The target is the DNA-binding transcriptional regulator BolA.

Target sequence: MIQQRIEEKLQQAFAPQHLAVINESYMHNVPEGSESHFKVVVVTPAFEGQRLLARHRAVNSALAHELANDIHALAIHTYTPQEWQAQQESAPASPNCKGGFHLG

Starting minibinder sequence: MSEVERARRLWRELRRLARRLEREYRRRGLPLAEEIYEDVRNAGVLWNGLTAPEMLRIWEDIKEEIENGEPVDLRELRAGIRMARRFLRRVQ

Structure prediction before any mutation:
Amino acid sequence: MIQQRIEEKLQQAFAPQHLAVINESYMHNVPEGSESHFKVVVVTPAFEGQRLLARHRAVNSALAHELANDIHALAIHTYTPQEWQAQQESAPASPNCKGGFHLG
Amino acid sequence: MSEVERARRLWRELRRLARRLEREYRRRGLPLAEEIYEDVRNAGVLWNGLTAPEMLRIWEDIKEEIENGEPVDLRELRAGIRMARRFLRRVQ
């Protein structure tokens, strides 16, 4: 599973306190069961002191193989734990974002 | 021309395109740059999937790199320009 490999690589690279890897292919005109469009949310203290550009370069580097060979699109959102906490305080409770499928 | 001067030219073009893209999205009532997806093999991976605030932060970070004389990745700047042009075509 491409999603599982992305999860493993981001865990190894960033040891995140919060990680979401969301298959968003269903939102696009692609066959059912596709793993072509992903959103990742990476929350780690390793991003402290890093500008957003540096964080995004690091995520792209960690997933270079998947971006070159497997997936069509990747949305990246990166936060320190402090930024993540502040974002949630400024927003209402998020809708439940469960994927809903196990293996396809 | 020095690499810094080349980077400044590319950044100004990117900023010009980004400002135009922002205006076109607002004119059409669309959320700016949310959930925009591109073929990452062709457009450069740095720019894919950014929200409007994230896109603006990335552009300011690039400007700061150039102004500080940091090593500049011209491929990233060129990819950003291509992406901005592709988005403009989609909203026109």

All structures and binding outcomes here were predicted by computer, not measured.

The first design made the substitutions E38L/D39G/R57A. The binder's loop residues E38 and D39 had grazed target H72, and its R57, in helix 2, had rested on target L52. The design scored below the start, which remained the running best. The model could not place it reliably, so contacts offered no explanation.

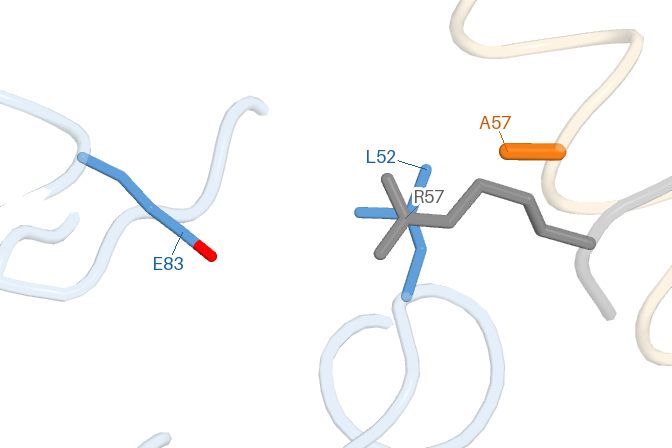
Binder R57A near target L52 and E83, with the old side chain gray, the new one orange and target residues blue. The close-ups each come from a single predicted structure, whose polar contacts are dashed; some don't hold up in repeat predictions, and the text doesn't count them.

In V45P/E54Q, the loop valine had touched target N60 and L67, while the helix 2 glutamate had contacted target L52 and hydrogen-bonded to target H77. This design was predicted to bind more tightly and became the running best. P45 formed a backbone hydrogen bond with target N60, and Q54 bonded to the backbone of target I76. Either bond, or a loop stiffened by proline, may have helped.

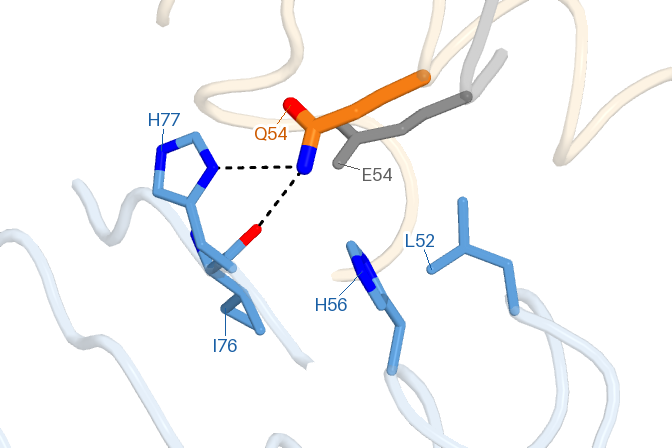
Binder E54Q with target L52, H56, I76 and H77.

E35L replaced a loop glutamate that had contacted three target residues: K39 by a salt bridge, H77 by a hydrogen bond and A75 by packing. The predicted effect was strongly positive, and the substitution was kept. The binder shifted, L35 lay against target A75, S94 and P95, and binder N48 regained a hydrogen bond to the backbone of target L74. Shedding a charge that was costly to bury may have mattered more than the new packing.

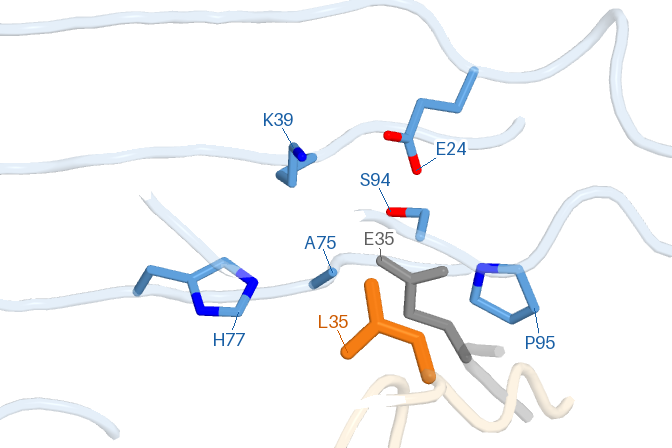
Binder E35L with target K39, A75, H77, S94 and P95.

A52I/I58F/W59V altered helix 2, where only I58 of the three had steadily touched the target, at L52, L53 and H56. It scored above the running best, and all three substitutions were carried forward. F58 met the same residues, perhaps covering this largely hydrophobic patch more fully. I52 and V59 made no lasting contact, but could have contributed through the binder's fold.

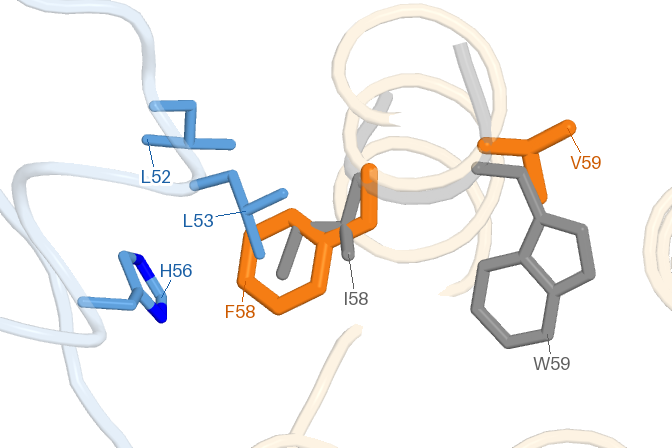
Binder I58F/W59V with target L52, L53 and H56.

Next came D39L/D61R. D39 had leaned on target H72, while D61, in helix 2, had packed against target R51 and L53 and hydrogen-bonded to the backbone of target L52 and L53. By the model, this design was far less likely to bind. No dependable complex emerged, though arginine could not be expected to accept hydrogen bonds as aspartate does.

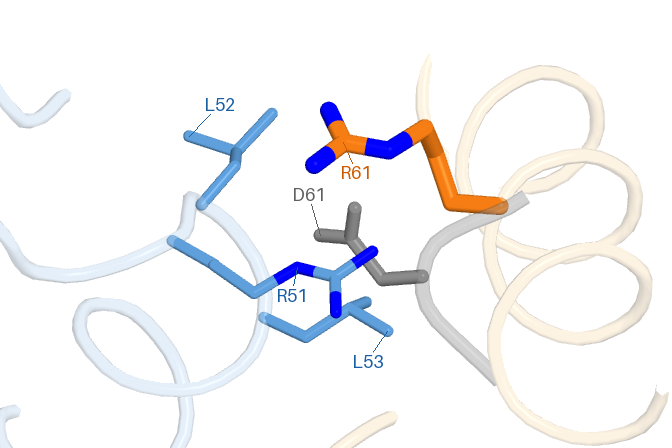
Binder D61R with target R51, L52 and L53.

D39T/Q54I changed the same neighbor of target H72, along with the glutamine that had touched target L52 and bonded to the backbone of target I76. The predicted effect was negative. I54 still met target L52, but its hydrocarbon side chain could not form the bond, and binder T39 and V40 loosened from target H72. Either loss could have been responsible.

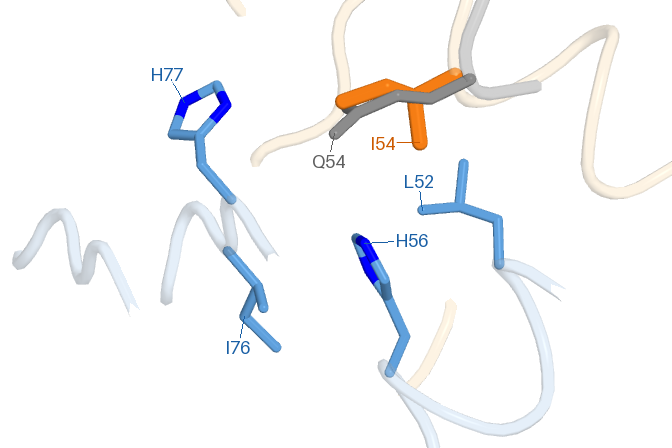
Binder Q54I with target L52, H56, I76 and H77.

In D61L/N68H, the aspartate had bonded to the backbone of target L52 and L53, while N68, farther along helix 2, had only brushed target R51. Predicted binding was much weaker. L61 still packed against target R51 and L53 but made no hydrogen bonds, and H68 found no stable partner. Packing alone seemed insufficient at position 61.

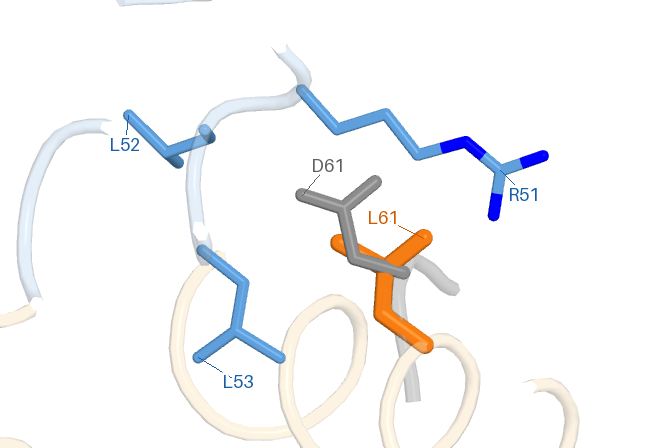
Binder D61L with target R51, L52 and L53.

L50V/R57Q/D61R replaced that aspartate again, plus a loop leucine that had skimmed target H56 and the arginine resting on target L52. It scored far below the running best. V50 and Q57 made only faint contact. R61 lost the backbone bonds and brought positive charge beside target R51, whose salt bridge with binder E70 disappeared, so repulsion probably added to the cost.

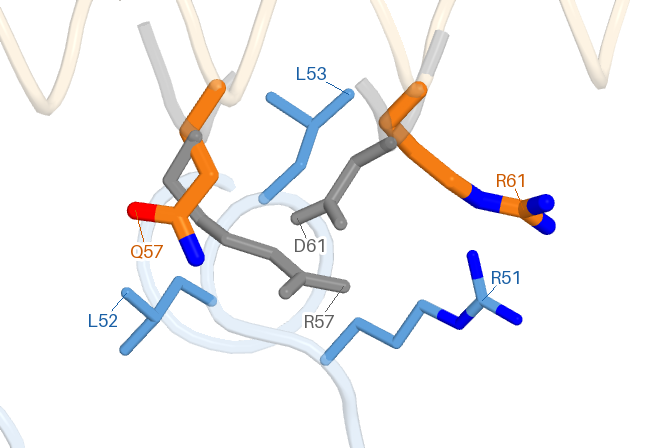
Binder R57Q/D61R with target R51, L52 and L53.

F58R/E70W exchanged the ring covering target L52, L53 and H56 and the loop glutamate paired with target R51. The model judged binding far less likely. The binder moved, R58 hydrogen-bonded to target H56 but left target L52, and W70 had no steady contact. The new bond apparently could not repay the lost hydrophobic cover and salt bridge.

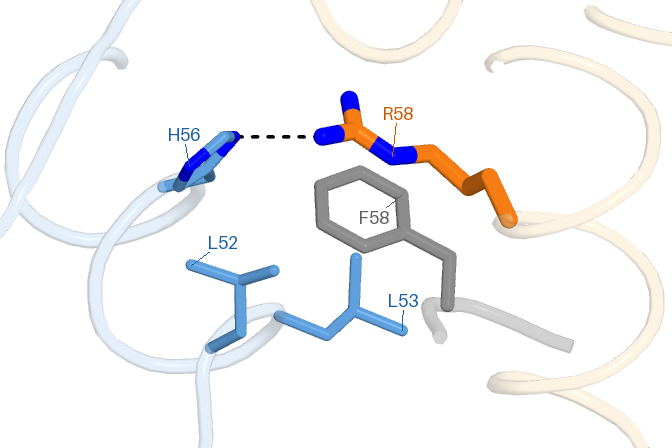
Binder F58R with target L52, L53 and H56.

In N48L/I62V, the loop asparagine had touched target A73 and bonded to the backbone of target L74, and the helix 2 isoleucine had met target L53. The design was predicted to bind more weakly. Both new side chains barely reached the target, suggesting a cost from the missing hydrogen bond, the shorter valine or both.

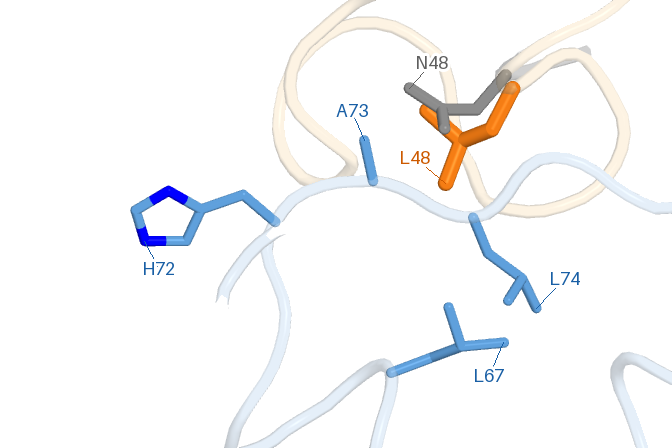
Binder N48L with target L67, H72, A73 and L74.

G49A added a methyl group to a loop glycine lying loosely along target L74, A75 and I76. Predicted binding was essentially unchanged, and the running best kept its glycine. A49 packed against target A75, while gains and losses elsewhere may have canceled out.

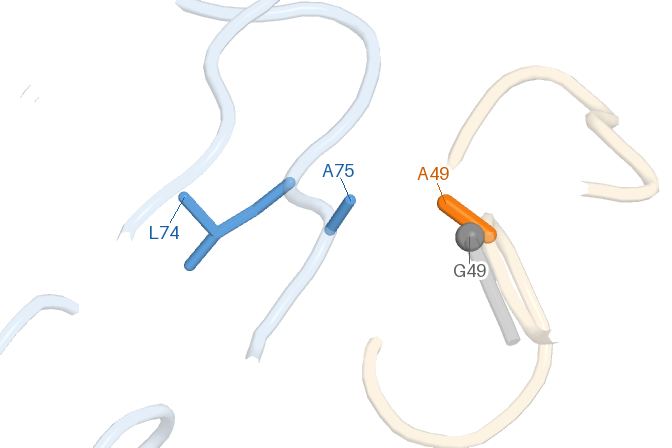
Binder G49A with target L74 and A75.

F58T/E76D shortened both the residue covering target L52, L53 and H56 and a helix 3 glutamate salt-bridged to target R57. The predicted effect was strongly negative. T58 reached only target L53, and D76 hardly touched target R57 despite keeping its charge. Binder Q54, D61 and E70 also lost polar contacts, so side-chain reach may have helped seat the wider interface.

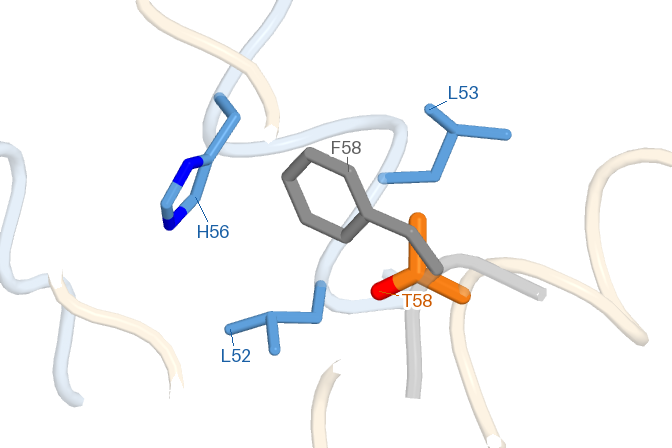
Binder F58T with target L52, L53 and H56.

E70F changed only the loop glutamate paired with target R51. The design scored far below the running best. F70 made no lasting contact, and binder Q54 and D61 lost their bonds to the backbone of target I76 and L52, respectively. This single substitution suggested that the salt bridge helped hold helix 2 in place.

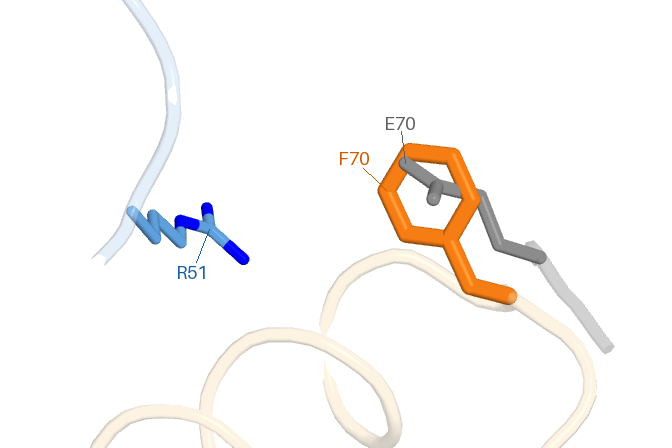
Binder E70F with target R51.

In Y37L/N68W, the loop tyrosine had hydrogen-bonded to target E24 and nestled among target H28, H37, A73 and A75, while N68 had grazed target R51. Binding was predicted to be much weaker. L37 only skimmed target H28 and A73, and W68 stayed peripheral. Losing the tyrosine's ring and hydroxyl was the likelier cause, though it was not tested alone.

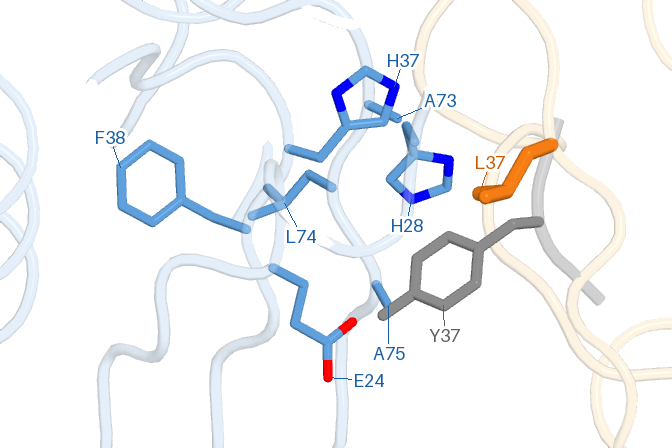
Binder Y37L with target E24, H28, H37, A73 and A75.

L46E put a charge where a loop leucine had rested on target L53. By the model, the design was much less likely to bind. E46 merely brushed target N60, and binder L35, Y37 and Q54 lost contacts too. A carboxylate, which favors water, probably suited this hydrophobic spot poorly.

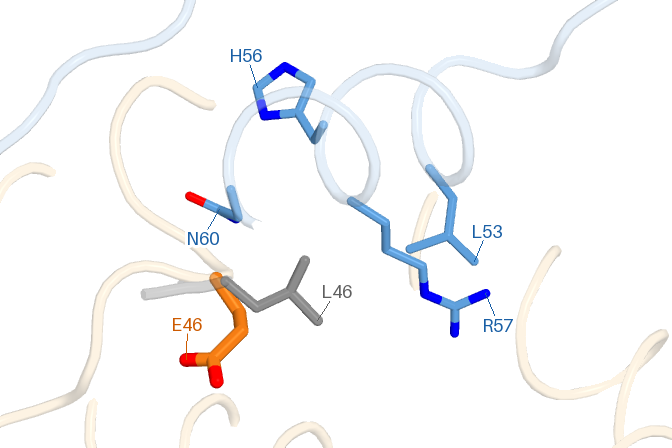
Binder L46E with target L53, H56, R57 and N60.

D61I/E70L made two acidic residues hydrophobic, one that had bonded to the backbone of target L52 and L53 and one that had paired with target R51. It scored far below the running best. I61 packed against target R51 and L53 without hydrogen bonds, and L70 had no steady partner, again suggesting a need for polar contacts here.

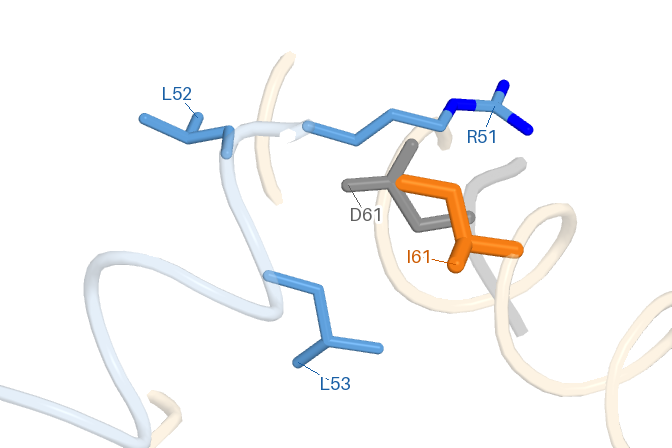
Binder D61I with target R51, L52 and L53.

In E34D/L35A/D61N, loop residue E34 had lacked a stable contact, L35 had touched target A75, and D61 had bonded to the backbone of target L52 and L53. The design scored about level with the running best and was not adopted. D34 remained unengaged and A35 barely reached target A75, but N61 preserved the aspartate's packing and bonds. Position 61 therefore seemed to need a hydrogen-bond acceptor more than a charge, and leucine's bulk at 35 seemed dispensable.

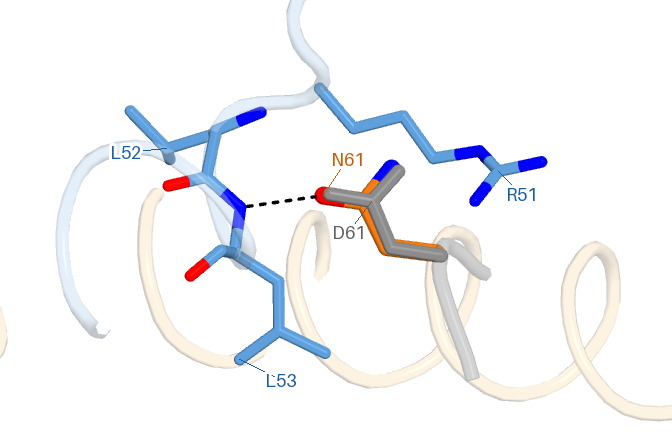
Binder D61N with target R51, L52 and L53.

The best design overall carried E35L/V45P/A52I/E54Q/I58F/W59V. It had a confidently modeled interface and was predicted to bind far more tightly than the start.

Final sequence: MSEVERARRLWRELRRLARRLEREYRRRGLPLAELIYEDVRNAGPLWNGLTIPQMLRFVEDIKEEIENGEPVDLRELRAGIRMARRFLRRVQ

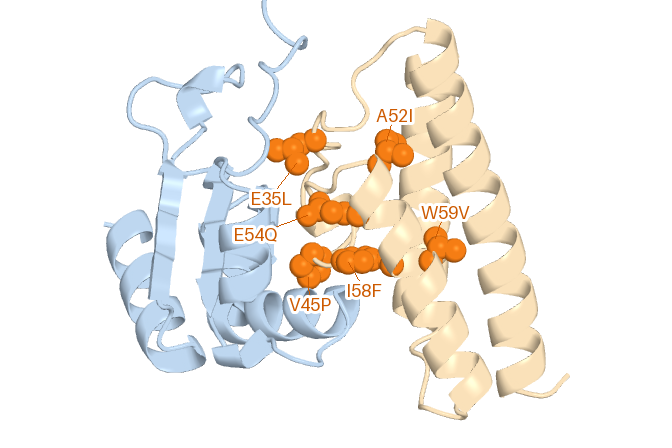
The final complex, with the target pale blue, the binder pale orange and side chains that differ from the start as orange spheres.

The predictions favored a binder that covers target L52 and L53 with hydrophobic side chains, namely leucine at 46 and probably a large ring at 58. Around that patch, they favored a small hydrogen-bond acceptor, aspartate or asparagine, at binder position 61 and a glutamate at 70 to pair with target R51. Binder E64, E65 and E76 supplied further salt bridges to target R51 or R57.

Along target H72 to I76, the model preferred an uncharged residue at binder position 35, tyrosine at 37, and amides at 48 and 54 that bond to the target's backbone, although the last three were only changed alongside other positions. The predictions argued against charge on the hydrophobic patch, positive charge beside target R51, and trading backbone hydrogen bonds or the E70 salt bridge for hydrophobic bulk.